# Mutations in a minibinder for a bacterial EthD domain-containing protein

The binder covered a mostly helical patch of a bacterial EthD domain-containing protein, together with an adjoining loop and the edge of a strand. This surface mixed hydrophobic side chains with lysine, arginine and glutamate.

Target sequence: MTDHQGLLLFMADIDAKREDEFNRWYEEEHVPERLAIPGFLRACRYKAVVGAPRYLALYEVVSPDVFSSAEYLRYLKGPGETAGTKSILTSTTNVTRNIYMKISERRA

Starting binder: SNKKYTLKEMEKIAKEILKKADKKQSIETLKENLKILAYFFLQLANAPYDKETYELGYFLYSVFEKVLKVLKEKIKEAQ

Structure prediction before any mutation:
Amino acid sequence: MTDHQGLLLFMADIDAKREDEFNRWYEEEHVPERLAIPGFLRACRYKAVVGAPRYLALYEVVSPDVFSSAEYLRYLKGPGETAGTKSILTSTTNVTRNIYMKISERRA
Amino acid sequence: SNKKYTLKEMEKIAKEILKKADKKQSIETLKENLKILAYFFLQLANAPYDKETYELGYFLYSVFEKVLKVLKEKIKEAQ
């Protein structure tokens, strides 16, 4: 069983009139596209109950090295990024994107 | 953690990497340059989504592809 050692955090607000489009794009296109990249293991999305920005996506990956791969990088403001993704992401604000290495894990 | 770079700094460094990218460079240098370019991509992903950042992204990816091609050819010839 492959354990995840890396995490990508993406947080953003989205223009209110595009919020439904943003959520459909995420579920129908973006998450499946990311999960198809070698080393991506799991994706979870959250909507803020308290705090900001309103949306959070977490991607568990085998290792942070995944984010230096050609298979991933082609999707970042480059030739793999779809017109739909560019349109949606252009409407995002308060964006935070961080990469972490797991340093511990415990289960209840 | 890594230094934050301006868009102009990223472009300047990437142009230098592109100019020097050939089989005369060591495997170690080619790999290090790929890491630098990957870092620029990751920083650029958090930059504003505007024309300037997309144009830089396309350029950075073209340099990354070139360096990666040279590296793969060099490794294949060493086998």

All structures and outcomes described here were computed, and none was measured experimentally. Each candidate was built from, and compared with, the best binder so far, called the working design. Mutated positions always belong to the binder.

## Proline 48 to alanine

The proline 48 to alanine variant was predicted to be a much weaker binder. Pro48, in the loop between the binder's second and third helices, had only grazed target Lys77, yet the candidate could not be placed reliably on the target. Proline's rigidity may have held this loop in shape.

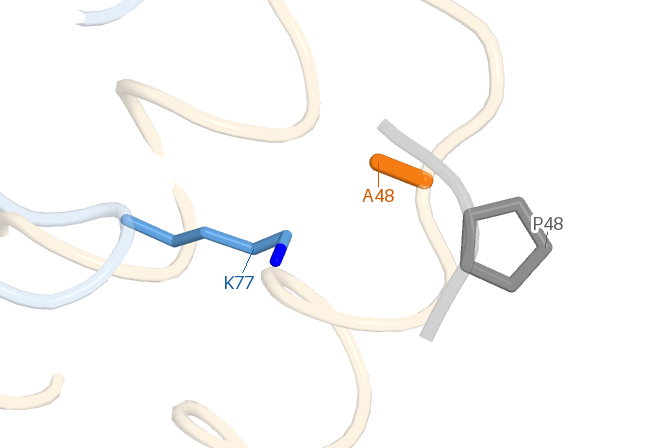
Proline 48 to alanine, overlaid on the earlier pose beside target Lys77, with the old side chain gray, the new orange and target residues blue. In every panel, a dashed line is a polar contact in that particular model; the text counts only contacts that most of the models share.

## Proline 48 to phenylalanine and phenylalanine 64 to tyrosine

When these mutations were introduced, predicted binding was essentially unchanged, and neither was kept. Phe48 brushed target Lys77 as proline had, and Tyr64, in the third helix, preserved packing on target Ala70 and Leu73. Proline was thus replaceable here, so rigidity alone could not explain the alanine result; side-chain bulk may also have mattered.

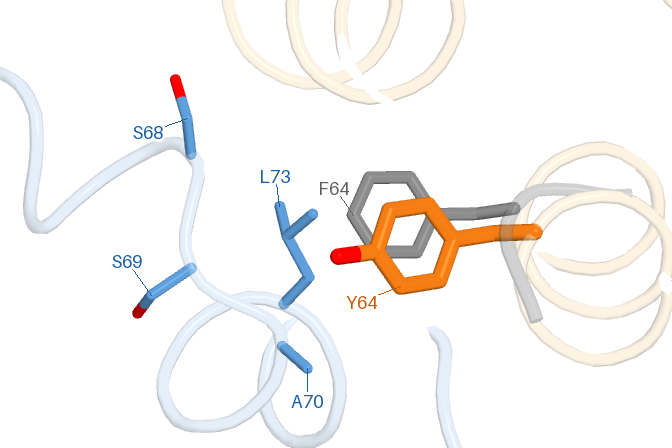
Phenylalanine 64 to tyrosine, with target Ser68, Ser69, Ala70 and Leu73.

## Phenylalanine 41 to tryptophan and alanine 47 to leucine

The predicted effect of this pair was weaker binding. In the second helix, Phe41 had packed against target Leu73 and Leu76; tryptophan kept the former and hydrogen-bonded to the latter's backbone. Leu47, in the loop, gained a backbone hydrogen bond to target Lys77. However, binder Tyr61 lost its packing on Leu73, possibly displaced by the larger ring.

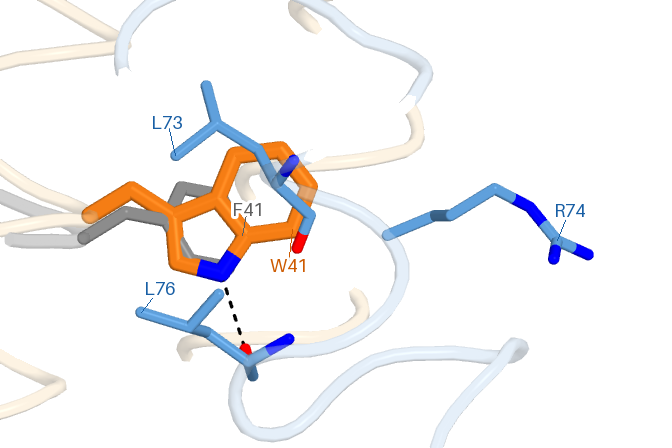
Phenylalanine 41 to tryptophan, with target Leu73, Arg74 and Leu76.

## Leucine 68 to valine

Changing leucine 68 to valine was neutral for predicted binding and was not adopted. This third-helix leucine had scarcely reached target Ala70, and the shorter valine made no lasting contact, suggesting a peripheral position.

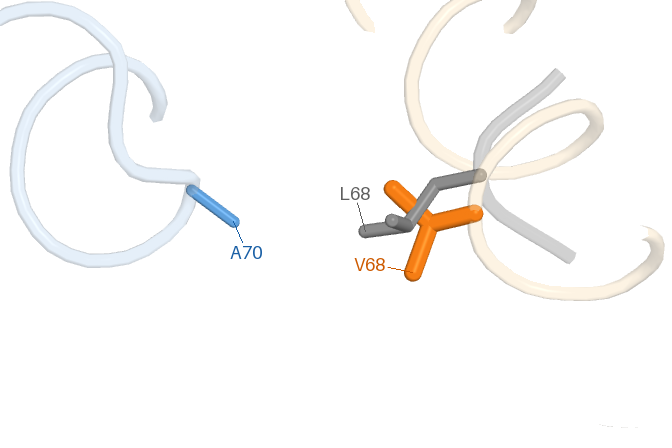
Leucine 68 to valine, near target Ala70.

## Tyrosine 54 to lysine

The tyrosine 54 to lysine variant was modelled as the weaker binder. From the third helix, Tyr54 had rested against target Lys77, Glu81 and Lys86, whereas the candidate had no dependable docked position. Losing the ring and adding positive charge near these lysines may both have been costly.

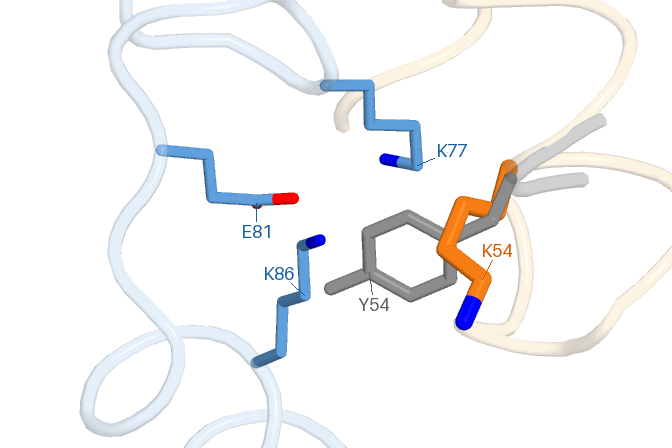
Tyrosine 54 to lysine, with target Lys77, Glu81 and Lys86.

## Alanine 38 to leucine and phenylalanine 41 to glutamate

With these second-helix mutations, predicted binding was weakened. Position 38 moved from target Ser68 to Ala70, and Glu41 retained Leu73 but not Leu76. Binder Leu42 and Ala45 also lost packing contacts. Either the bulkier leucine or a charge against hydrophobic surface could have unseated the helix.

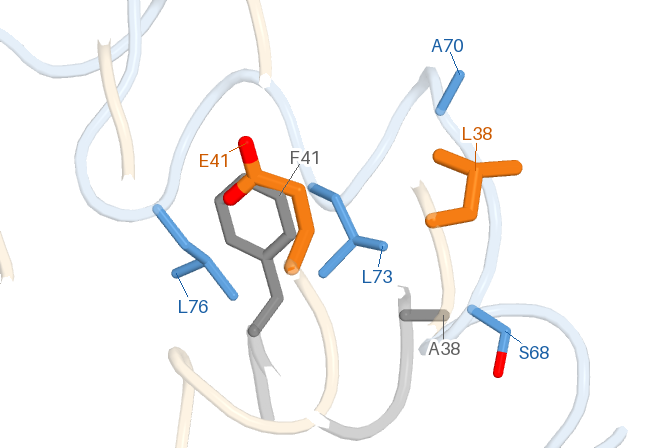
Alanine 38 to leucine and phenylalanine 41 to glutamate, with target Ser68, Ala70, Leu73 and Leu76.

## Phenylalanine 41 to tyrosine and alanine 45 to arginine

These mutations were predicted to weaken binding. Tyr41 kept the packing on target Leu73 and Leu76 and added hydrogen bonds to the target backbone. Ala45, also in the second helix, had fitted against target Leu76 and Arg97. Arginine retained that packing and hydrogen-bonded to target Tyr72, but brought its charge close to target Arg34 and Arg97. Repulsion may have outweighed the new bonds.

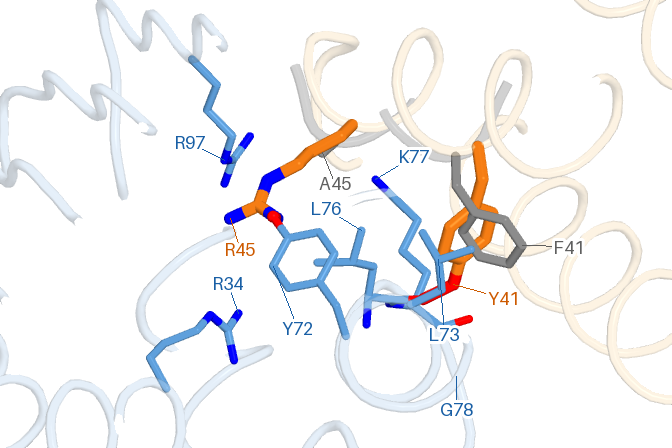
Phenylalanine 41 to tyrosine and alanine 45 to arginine, with target Arg34, Tyr72, Leu73, Leu76 and Arg97.

## Leucine 42 to methionine and tyrosine 49 to aspartate

This double change was neutral for computed binding and was not retained. In the second helix, Met42 kept leucine's contact with target Ile99 and also reached Tyr72. In the loop, Tyr49 had packed on target Lys77, Leu89 and Thr90; aspartate gave up Leu89 but formed a salt bridge with Lys77. Gains and losses may have cancelled.

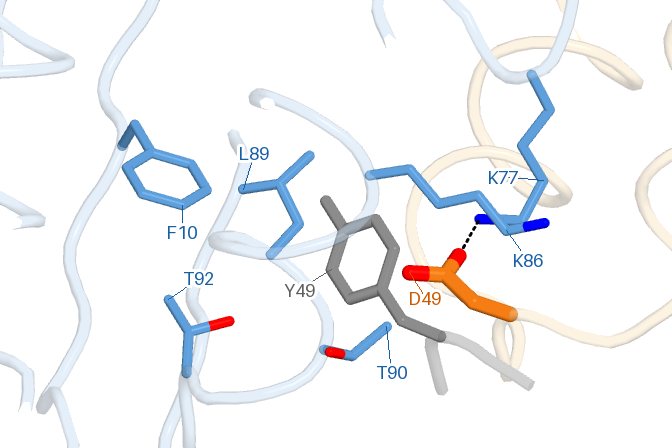
Tyrosine 49 to aspartate, with target Lys77, Lys86, Leu89 and Thr90.

## Leucine 42 to asparagine and tyrosine 61 to phenylalanine

The variant with these mutations was predicted to be the stronger binder and became the working design. Asn42 exchanged packing on target Ile99 for hydrogen bonds to target Arg97 and the Phe67 backbone, although binder Asn46 lost its hold on Arg97. In the third helix, Phe61 kept tyrosine's contacts with target Leu73, Arg74 and Pro79 and added Ala70. The amide seemed to suit its polar partners, and the plain ring its largely nonpolar site, but their contributions could not be separated.

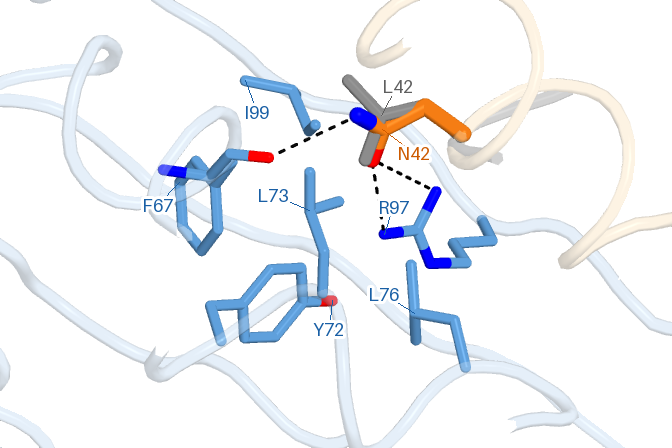
Leucine 42 to asparagine, with target Phe67, Arg97 and Ile99.

## Phenylalanine 41 to tryptophan and phenylalanine 64 to leucine

Introducing this pair weakened predicted binding. Trp41 packed on target Leu73 and Leu76, as phenylalanine had, but Leu64 held only Ala70 and no longer reached Leu73. Binder Tyr58 gained hydrogen bonds to the target loop, while binder Tyr49 lost its bond to target Glu81. Crowding at 41 or thinner packing at 64 could have been responsible.

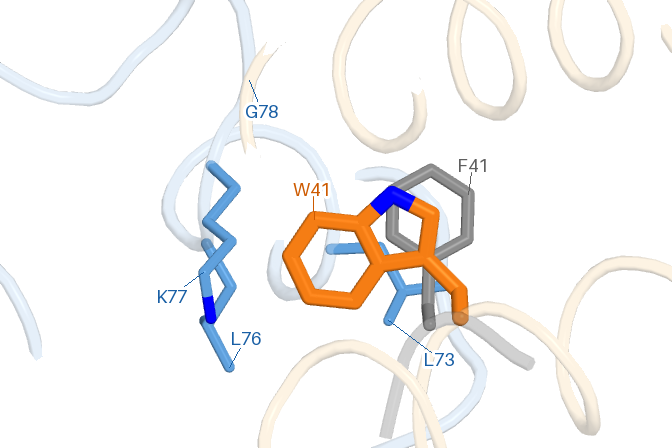
Phenylalanine 41 to tryptophan, with target Leu73, Leu76, Lys77 and Gly78.

## Alanine 45 to glycine and phenylalanine 61 to asparagine

These mutations were expected to weaken binding. Gly45 lost alanine's packing on target Leu76 and Arg97. Asn61 kept target Pro79 but relinquished Ala70, Leu73 and Arg74. Binder Asn46 regained Arg97, which apparently did not compensate for the nonpolar surface removed.

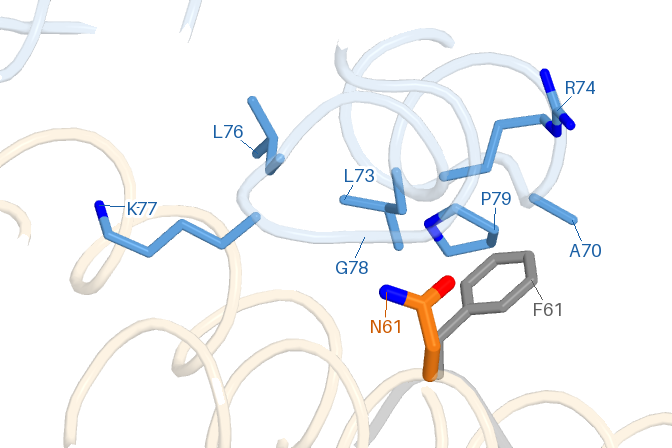
Phenylalanine 61 to asparagine, with target Ala70, Leu73, Arg74 and Pro79.

## Tyrosine 49 to leucine

Changing tyrosine 49 to leucine hurt predicted binding. Leucine still packed on target Leu89 and Thr90, but lost tyrosine's contacts with Lys77 and Lys86 and its hydrogen bond to Glu81. Given the earlier tolerance of aspartate, this position seemed to need a side chain that could engage the target's charged residues.

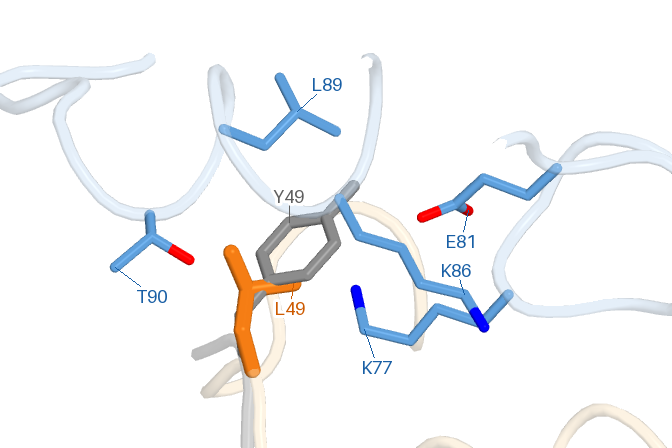
Tyrosine 49 to leucine, with target Lys77, Glu81, Lys86, Leu89 and Thr90.

## Glycine 57 to glutamate

The glycine 57 to glutamate variant was computed to be a far weaker binder. Gly57, in the third helix, had made only glancing contact with target Lys77, and glutamate formed a salt bridge with it. However, binder Phe41, Leu44 and Tyr49 lost packing on target Leu76, Lys77 and Leu89, respectively. The new side chain probably filled space that Lys77 needed.

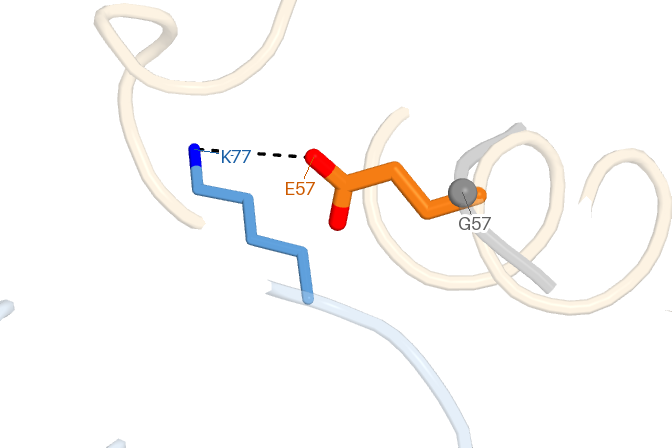
Glycine 57 to glutamate, beside target Lys77.

## Glutamate 32 to arginine and tyrosine 58 to histidine

When these mutations were introduced, predicted binding improved, and both were carried forward. Position 32, in the second helix, had no persistent target contact before or after. In the third helix, His58 kept tyrosine's packing on target Gly78 and Pro79 and replaced packing on Lys77 with a hydrogen bond between their backbones. The smaller ring may have let the loop settle closer, though an indirect effect of Arg32 remained possible.

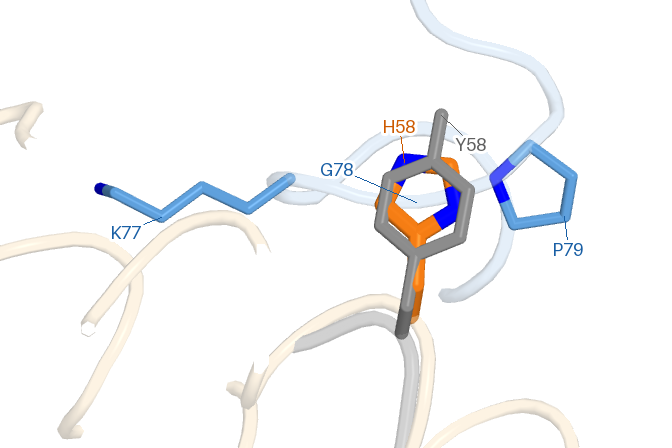
Tyrosine 58 to histidine, with target Lys77, Gly78 and Pro79.

## Tyrosine 54 to phenylalanine and phenylalanine 64 to methionine

The effect of this pair was to weaken predicted binding. Phe54 still packed on target Lys77 and Lys86, and Met64 on Ala70 and Leu73. Only the packing of binder Phe41 on target Leu76 disappeared, so the contacts offered little explanation.

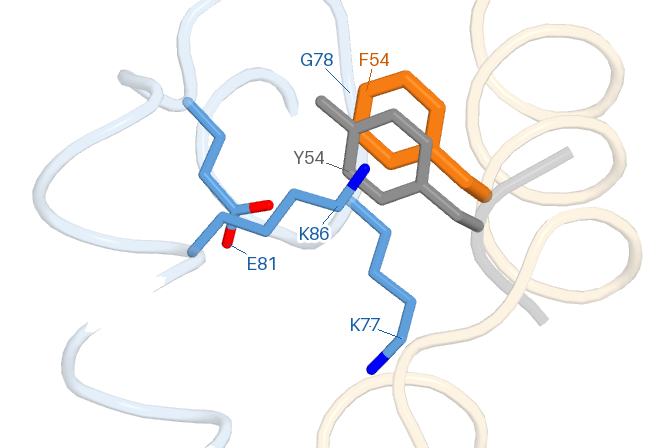
Tyrosine 54 to phenylalanine, with target Lys77, Gly78, Glu81 and Lys86.

## Phenylalanine 41 to serine

Changing phenylalanine 41 to serine greatly helped predicted binding, and the mutation was adopted. Serine only skimmed target Leu73 and Leu76, where the ring had packed. Meanwhile, binder Ala38 gained packing on Leu73, and the backbones of binder Asn42 and Ala45 formed hydrogen bonds to target Arg97 and Lys77, respectively. Removing bulk probably let the second helix sit closer, consistent with the poorer candidates that carried tryptophan, tyrosine or glutamate here.

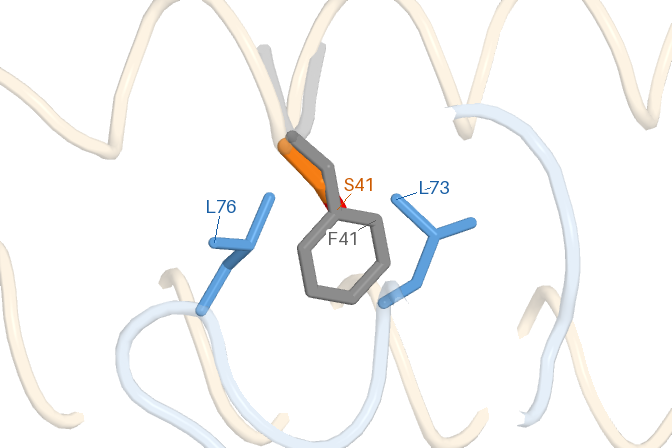
Phenylalanine 41 to serine, with target Leu73 and Leu76.

## The final design and the target's preferences

The best design combined Arg32, Ser41, Asn42, His58 and Phe61. It was predicted to bind far better than the starting binder, with a confidently modelled interface.

Final binder: SNKKYTLKEMEKIAKEILKKADKKQSIETLKRNLKILAYFSNQLANAPYDKETYELGHFLFSVFEKVLKVLKEKIKEAQ

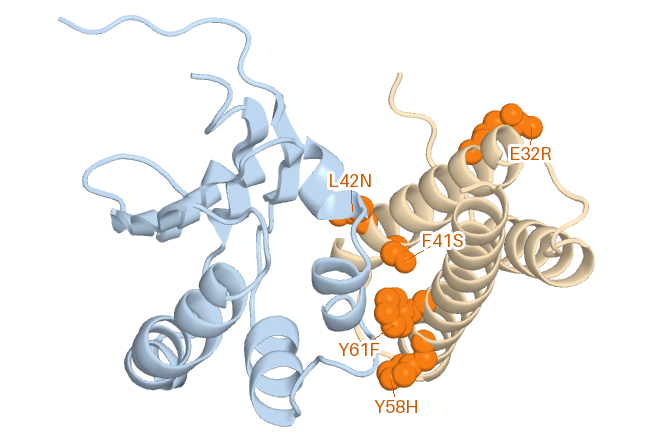
The final complex, with the target pale blue, the binder pale orange and the mutated side chains as orange spheres.

The predictions favored a binder that enclosed target Lys77, using backbone hydrogen bonds from positions 44, 45, 47 and 58 and packing from Tyr49, Thr53 and Tyr54. They favored small residues at 38, 41 and 45, and asparagine at 42 facing target Arg97 and the Phe67 backbone. Aromatic rings at 61 and 64 suited the surface around target Ala70 and Leu73, while histidine at 58 suited Gly78 and Pro79. Position 49 appeared to need a polar group within reach of target Lys77 or Glu81.

The models argued against bulk at 41 or 57, positive charge at 45 or 54, alanine at 48, and stripping nonpolar surface from 45 and 61 together. Overall, they favored a close fit over an added salt bridge or hydrogen bond that disturbed neighboring contacts.